# Single-residue changes in a nanobody designed against a staphylococcal acyltransferase

Target, glycosyl-4,4'-diaponeurosporenoate acyltransferase from Staphylococcus (possibly one domain of it): MKTMKKYIKTAFFCSMYWLIVQLNIANLGTRIPDKYFRQKYIIFKSFNFEKHGKFWNKWFYVRKWKHKILDGHQLNQNIYDQRHLMTINTDEIEKMIIETKRAELIHWISILPVIIFNKGPRLVKYINIFYAMIANVPIIIVQRYNRPRLTQLLRILKRKGERHD

Starting binder, a 119-residue nanobody (VHH): QLQLVESGGGLVQPGGSLRLSCEASGSDLEDYLPAWYRQAPGKQRELVAWIVGIDVLSYADSVKGRFTISRDNAKNTVYLQMNSLRPEDTAIYYCAAIDLRDDTYNQHWGKGTPVTVSS

This is the structural model for those sequences.
């Protein structure tokens, strides 16, 4: 009886802790000015083993599990200018790239709060580590899958503009 | 050489649905940006939708909520699900793919599949 009450109380505490922390980190992360993400930080750079994001899909099957975790973030539903044959707006692609960096940063930082459980019961610690990983790592992987494709698209669109000028 | 073949066009009544398919051969479509364009009689070709990566996609405002772009890398195919079709959706629909590999601007086009929405 007392052990069940302890587990229920602990589960409620952990749930409220993560809800509050994740909401605050996300809110603060969205307030970071875009200019800080325009710089070329090495943390956001795709590595050669990632094969322009193909690594994540090949080894972790990113496209198969994303429907279970990442729903409703079609962030780019803004109206496109349709007056050109190729109507993909480079400013919008640049914003999309910035948002992959922002989302990745937020989710890296969202793992760190798990450290408060290091001195607690071992079962509670490992459950919260697992939660922190499953809540954040898949989203990080999606950003790293998408970003190199967006970067190459931007490079191609800018090169086209230079050739036709 | 990437080749694109569209299918699924035809005649449909207003409010109906069609699913267009664009099957790619010669290259892995994952290395490209697939897009659907359409050209109505007497009008310029307009972008309808594109998809890149996993969940990065965009739609023309005139088709939002009615059309859905998707892809199946195992079949090397891109789809356009068109619901709640209107007579103004009548056009030739073209599949296009922009090469995302360190190439110069290369835009590959299919031959198009006609869609007619009429009573």
């Amino acid at each position: 009886m007392k052990t069940m009450k302890k587990y229920i109380k602990t589960a409620f505490f952990c749930s409220m802790y993560w809800l509050i922390v994740q909401l605050n980190i996300a809110n603060l992360g969205t307030r970071i000015p875009d200019k800080y993400f325009r710089q070329k930080y090495i943390i956001f750079k795709s590595f050669n083993f990632e094969k322009h994001g193909k690594f994540w899909n090949k080894w972790f099957y990113v496209r198969k599990w994303k429907h279970k975790i990442l729903d409703g973030h079609q962030l780019n539903q803004n109206i496109y200018d349709q007056r050109h044959l190729m109507t993909i707006n480079t400013d919008e692609i640049e914003k999309m790239i910035i948002e992959t960096k922002r989302a990745e940063l937020i989710h890296w930082i969202s793992i760190l709060p798990v450290i408060i459980f290091n001195k607690g019961p071992r079962l509670v610690k490992y459950i919260n580590i697992f939660y922190a990983m499953i809540a954040n790592v898949p989203i990080i992987i999606v950003q790293r899958y998408n970003r190199p494709r967006l970067t190459q698209l931007l490079r191609i669109l800018k090169r086209k503009g230079e050739r036709h000028d | 050489q990437l080749q694109l073949v569209e299918s699924g066009g035809g005649l449909v009544q207003p409010g109906g649905s069609l699913r267009l398919s664009c099957e790619a051969s010669g290259s892995d479509l994952e290395d490209y940006l697939p897009a659907w364009y359409r050209q109505a009689p007497g009008k310029q070709r307009e972008l309808v939708a594109w998809i890149v990566g996993i969940d990065v996609l965009s739609y023309a405002d005139s088709v939002k909520g009615r059309f859905t772009i998707s892809r199946d890398n195992a079949k090397n195919t891109v789809y356009l699900q068109m619901n709640s079709l209107r007579p103004e959706d009548t056009a030739i629909y073209y599949c296009a793919a922009i090469d995302l590999r360190d190439d110069t601007y290369n835009q590959h086009w299919g031959k198009g599949t006609p869609v007619t929405v009429s009573s």

The site is largely helical. It includes target residues along V142–K160, a patch formed by E92, I93 and M96, and the L85–I88 loop. In the starting model, the binder's CDR1 meets target Y145, R149 and L153, while CDR2 extends from target I88 and M96 to V142, N146 and L150. CDR3 lies along target Q152–K160, and framework residues meet the loop.

All structures, and all gains, losses and neutral effects, are computational estimates rather than measurements. Numbering is sequential along each chain and follows no antibody scheme. Each trial makes one change to the parent sequence, meaning the best design so far, and is compared with it.

## 1. Y105→F

The Y105→F change in CDR3 is predicted to compromise affinity severely. In the parent sequence, the tyrosine rests against target I156 and K160, whereas the variant cannot be placed on the target with confidence. Phenylalanine lacks only the hydroxyl, which has no modelled hydrogen bond to the target, so the contacts do not explain so large an effect. Y105 stays.

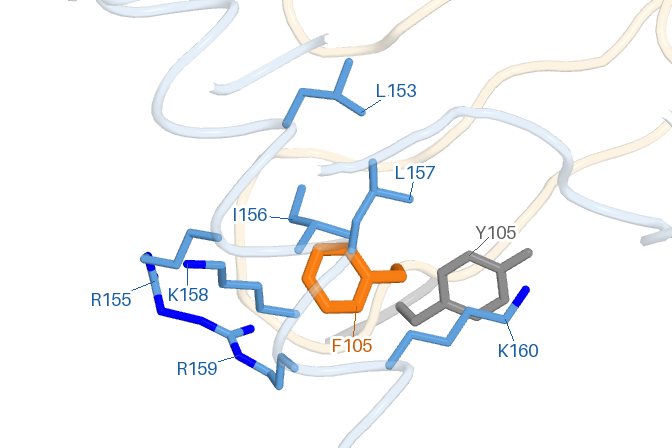
Y105→F near target I156, L157 and K160, with the old side chain in gray, the new one in orange and target residues in blue. Throughout, dashed lines are the polar contacts of just the one model drawn; the discussion ignores those that don't recur across predictions.

## 2. E30→W

E30→W in the binder's CDR1 greatly weakens predicted binding. The glutamate hydrogen-bonds to target Y145 and lies against target R149, forming a salt bridge with it. With tryptophan, no reliable binding arrangement emerges. A bulky, neutral ring cannot pair charges with arginine, which may account for the loss. E30 is retained.

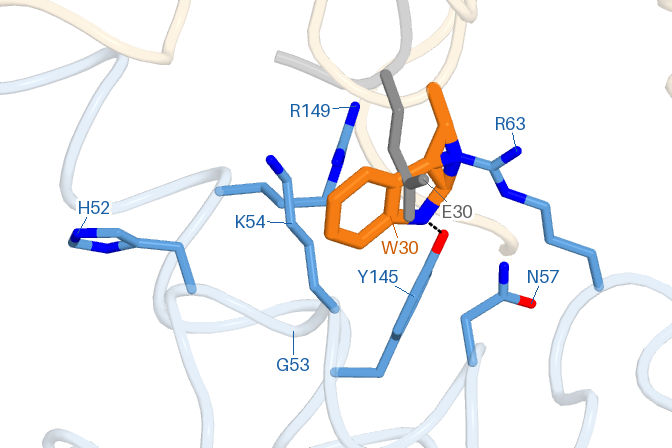
E30→W with target K54, R63, Y145 and R149.

## 3. I54→A

For I54→A in CDR2, the predicted outcome is a large loss of affinity. The isoleucine contacts target V62, K66, V142 and Y145, with backbone hydrogen bonds to target K66 and N146. The alanine variant has no dependable placement. Alanine could in principle make the same backbone bonds, so the missing hydrophobic bulk is the likelier cause. The change is dropped.

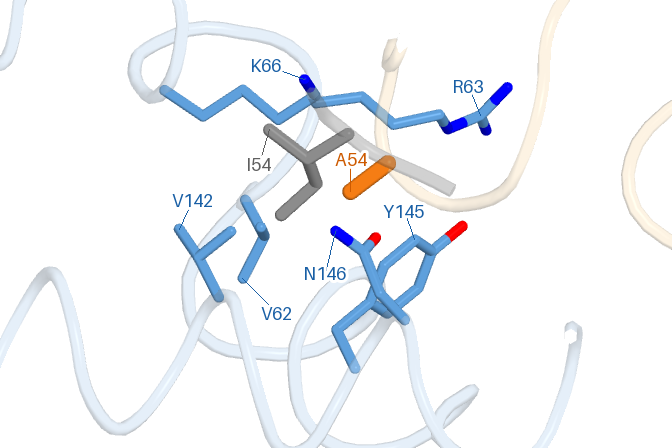
I54→A among target V62, K66, V142, Y145 and N146.

## 4. L57→T

Predicted binding strength for the L57→T variant is higher than for the parent sequence. This CDR2 leucine has no consistent target contact, and the threonine only grazes target M96. The binder shifts, however, and its framework Y37 comes to rest against target M86. The benefit may be indirect, with a smaller, more polar residue letting the binder settle differently. L57→T is carried forward.

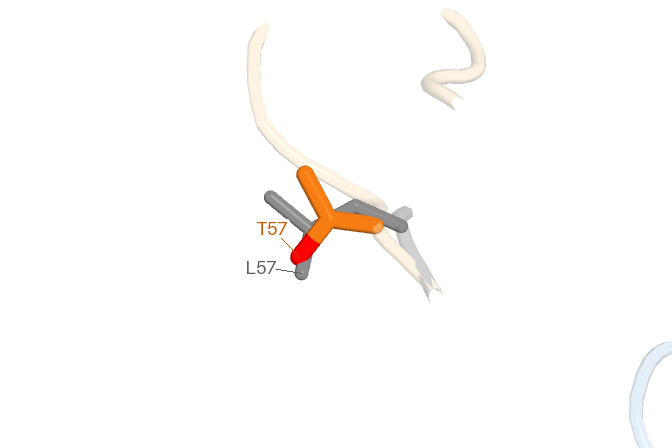
L57→T, with no target residue close enough to be drawn.

## 5. V56→L

The V56→L change in CDR2 is expected to leave affinity about the same. Valine touches target M96, N146 and L150. Leucine, in a shifted pose, keeps N146 and L150 but loses M96. The position seems to accommodate a somewhat longer aliphatic side chain without profiting from it, and V56 stays.

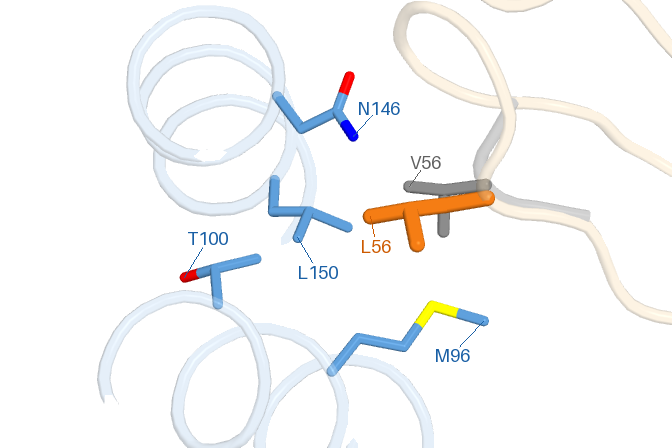
V56→L beside target M96, T100, N146 and L150.

## 6. Q107→R

Q107→R in the binder's CDR3 weakens computed binding. Glutamine only brushes target D81, Q82 and M86, while arginine hydrogen-bonds to the M86 backbone. The binder moves, bringing its I54 against target V62 and K66 and its D55 against K66, but separating its I98 from target M86. The added contacts apparently do not repay the cost of this rearrangement. Q107 is retained.

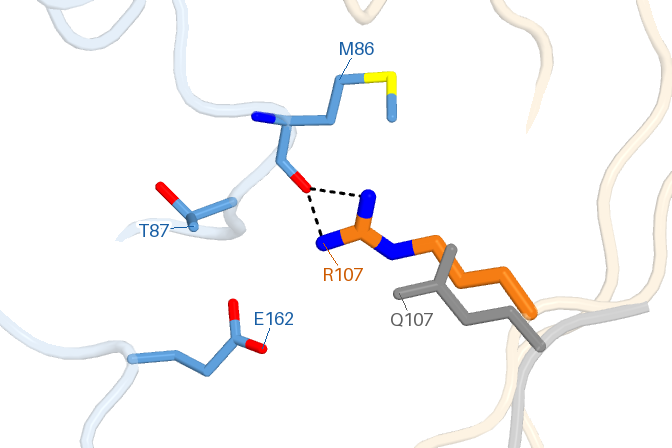
Q107→R with target M86, T87 and E162.

## 7. L33→I

For L33→I in CDR1, the prediction is essentially no change in affinity. Both isomers sit against target L153. As the pose adjusts, binder L100 gains packing with target R149 and Q152, while binder Y37 and I98 lose theirs with target M86. These effects may roughly cancel. The parent sequence stands.

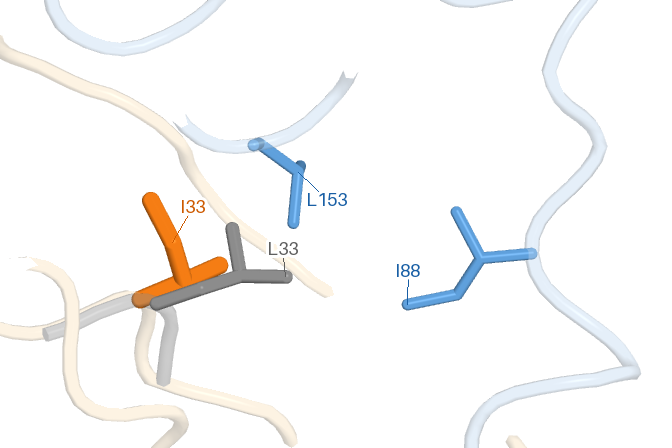
L33→I with target I88 and L153.

## 8. Y105→L

Modelled binding strength for the Y105→L variant is lower than for the parent sequence. The CDR3 tyrosine now contacts target M86, I156, L157 and K160. Leucine keeps I156 and K160 and reaches target L85, but gives up M86 and L157. The pose shifts, and binder Y37 also loses its packing with M86.

Reduced packing may contribute, but an aromatic ring alone seems insufficient, given how phenylalanine fares in the starting design. Y105 stays.

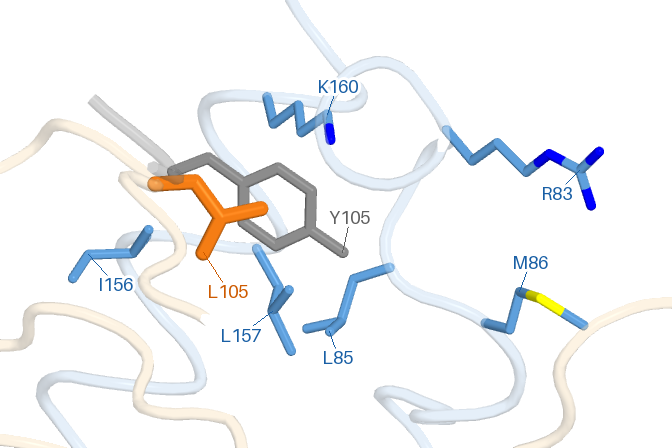
Y105→L among target L85, M86, I156, L157 and K160.

## 9. L33→V

The L33→V change in CDR1 is predicted to boost affinity. Valine preserves the contact with target L153, and the binder repositions so that its I98 moves from target M86 to L153. Binder L100 also gains packing with target R149 and Q152.

The L100 contacts appear with isoleucine at position 33 too, so they are unlikely to explain the gain alone. The shorter valine may make room for I98 at target L153 while letting binder Y37 remain against target M86. L33→V joins L57→T in the parent sequence.

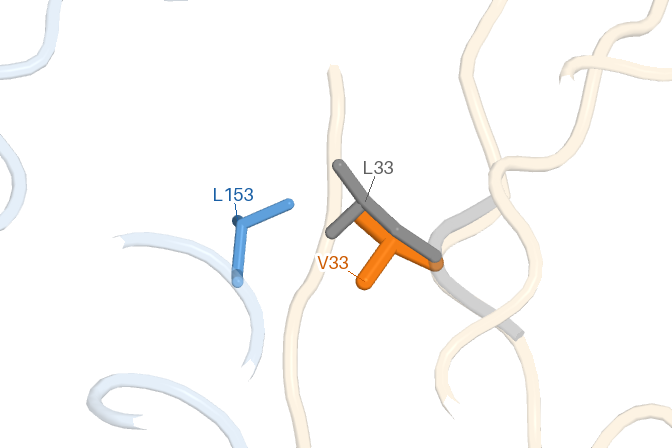
L33→V beside target L153.

## 10. L100→T

L100→T in the binder's CDR3 is computed to weaken binding. Leucine lies across target R149, Q152 and L153 and has a backbone hydrogen bond with Q152. In a shifted pose, threonine keeps that bond but trades the packing for a contact with target I156. A short, polar side chain probably covers this stretch of helix less well. L100 is retained.

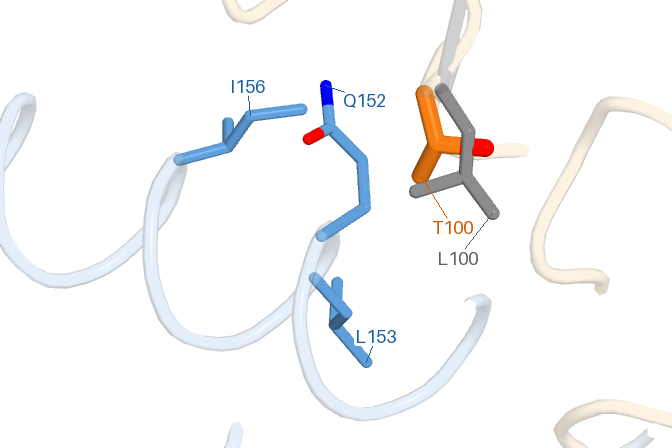
L100→T with target Q152, L153 and I156.

## 11. V52→I

For V52→I in CDR2, the expected outcome is little or no change in affinity. Isoleucine keeps valine's contacts with target R149 and L150 and adds L153. Elsewhere, binder E30 gains a salt bridge with target R63 and binder W50 reaches target L153, but binder V56 loses target L150. The extra carbon appears to fit without a net advantage, and V52 stays.

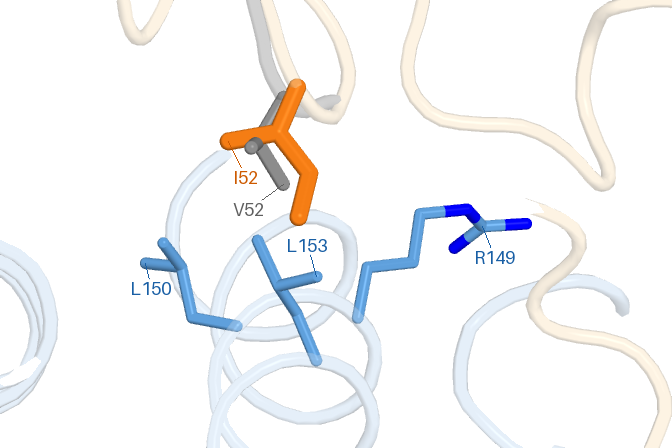
V52→I beside target R149, L150 and L153.

## 12. W50→Y

Predicted binding strength for the W50→Y variant seems level with that of the parent sequence. Either aromatic residue at this CDR2 position covers target I88, I93 and M96, and tyrosine adds a hydrogen bond to target E92. That bond may only offset the smaller ring, or the cost of stripping water from the polar groups. W50 is retained.

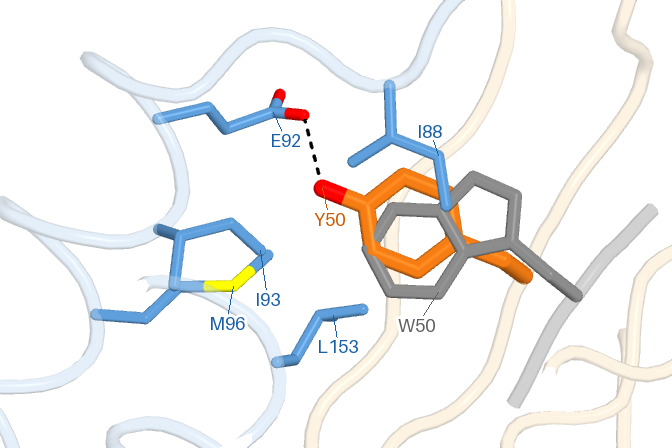
W50→Y with target I88, E92, I93 and M96.

## 13. G53→L

The G53→L change in CDR2 is predicted to cut affinity sharply. The binder's glycine makes only glancing contact with target Y145, N146 and R149, and the leucine variant yields no trustworthy model of the complex. There may be no room for a large side chain, or the loop may need a backbone conformation that favors glycine. The change is dropped.

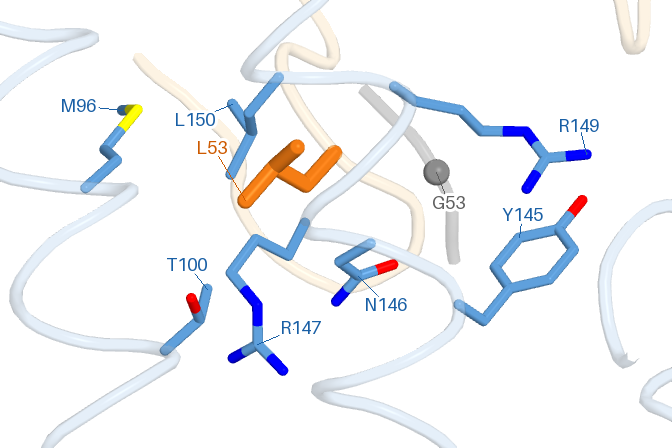
G53→L in the binder, near target Y145, N146, R149 and L150.

## 14. V56→I

V56→I in the binder's CDR2 leaves predicted binding much as it is. Isoleucine touches target M96, N146 and L150, just as valine does. Together with the leucine result, this suggests that valine already supplies the useful hydrophobic surface. The parent sequence stands.

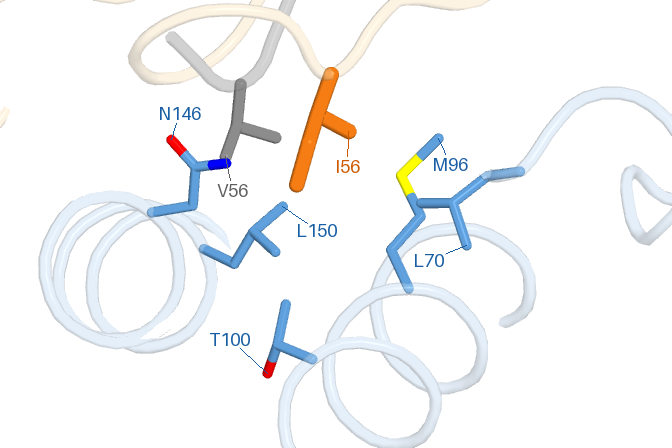
V56→I among target L70, M96, N146 and L150.

## 15. V52→E

For V52→E in CDR2, the computed outcome is a large loss of affinity. Like valine, glutamate contacts target R149 and L150, and it adds a salt bridge with R149. As the binder shifts, however, its E30 exchanges a salt bridge with that arginine for a backbone hydrogen bond, and its R71 brings a like charge close to it. Binder L100 also loses R149, and binder D55 loses its hydrogen bond to target N146.

The new carboxylate seems to compete with E30 while putting charge in a place suited to valine or isoleucine. V52 stays.

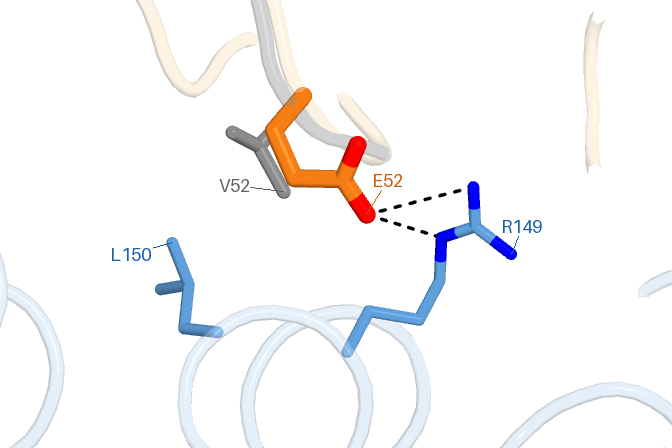
V52→E beside target R149 and L150.

## 16. D55→G

Modelled binding strength for the D55→G variant is far lower than for the parent sequence. This CDR2 aspartate hydrogen-bonds to target N146, whereas glycine merely skims target K66. The pose changes, and binder D102 loses its backbone hydrogen bond with target Q152. Removing a polar anchor and loosening the loop could both contribute. D55 is retained.

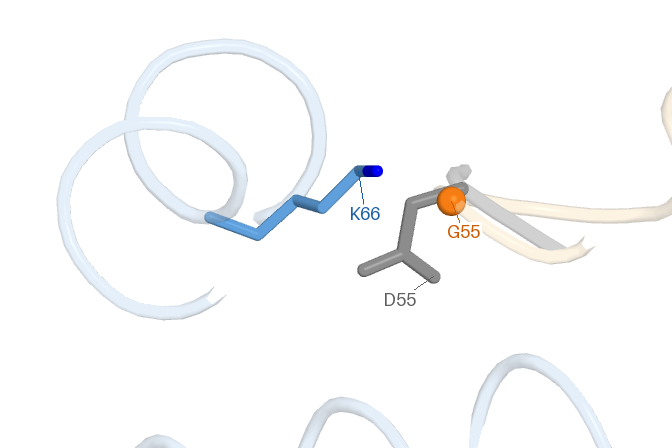
D55→G with target K66.

## The resulting design

Best-ranked sequence: QLQLVESGGGLVQPGGSLRLSCEASGSDLEDYVPAWYRQAPGKQRELVAWIVGIDVTSYADSVKGRFTISRDNAKNTVYLQMNSLRPEDTAIYYCAAIDLRDDTYNQHWGKGTPVTVSS

This design carries L33→V and L57→T. Its predicted binding is far better than that of the starting design, and its interface is modelled with moderate confidence.

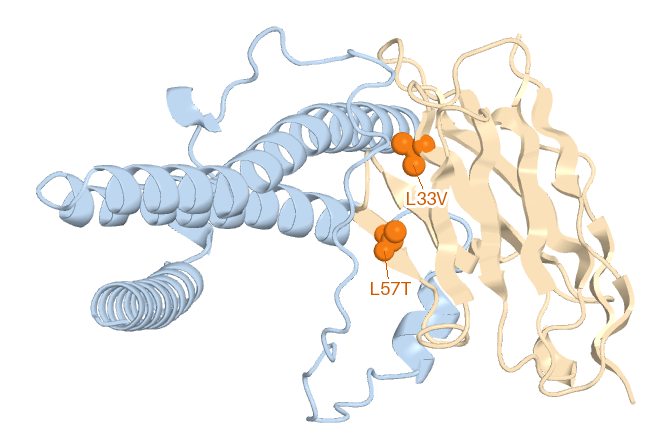
The whole final complex, with the target in pale blue, the binder in pale orange and the side chains that differ from the start as orange spheres.

## What this target wants from a binder

The predictions favor hydrophobic packing along the target's V142–K160 stretch, supported by specific polar contacts. The packing comes from binder I54 on target V142 and Y145, valine or isoleucine at binder position 52 on target R149 and L150, and binder L100 across target R149, Q152 and L153. A compact valine is preferred at binder position 33, against target L153. Tyrosine is preferred at binder position 105, against target I156, L157 and K160.

The favored polar anchors are binder E30, paired with target Y145 and R149, and binder D55, bonded to target N146. Binder D103 also pairs with target R159, and framework Y37, R45 and L47 meet the target's L85–I88 loop, although no trial varies these positions.

Around target M96 there is more latitude. Binder position 50 accepts tryptophan or tyrosine, and position 56 accepts valine, leucine or isoleucine. Threonine is favored over leucine at position 57 despite having little direct contact.

In the binder, the predictions argue against bulk at G53 or E30, a negative charge at V52, arginine at Q107, and trimming I54, D55, L100 or Y105. An added hydrogen bond or salt bridge does not by itself improve predicted binding, and it is best avoided where it displaces existing contacts.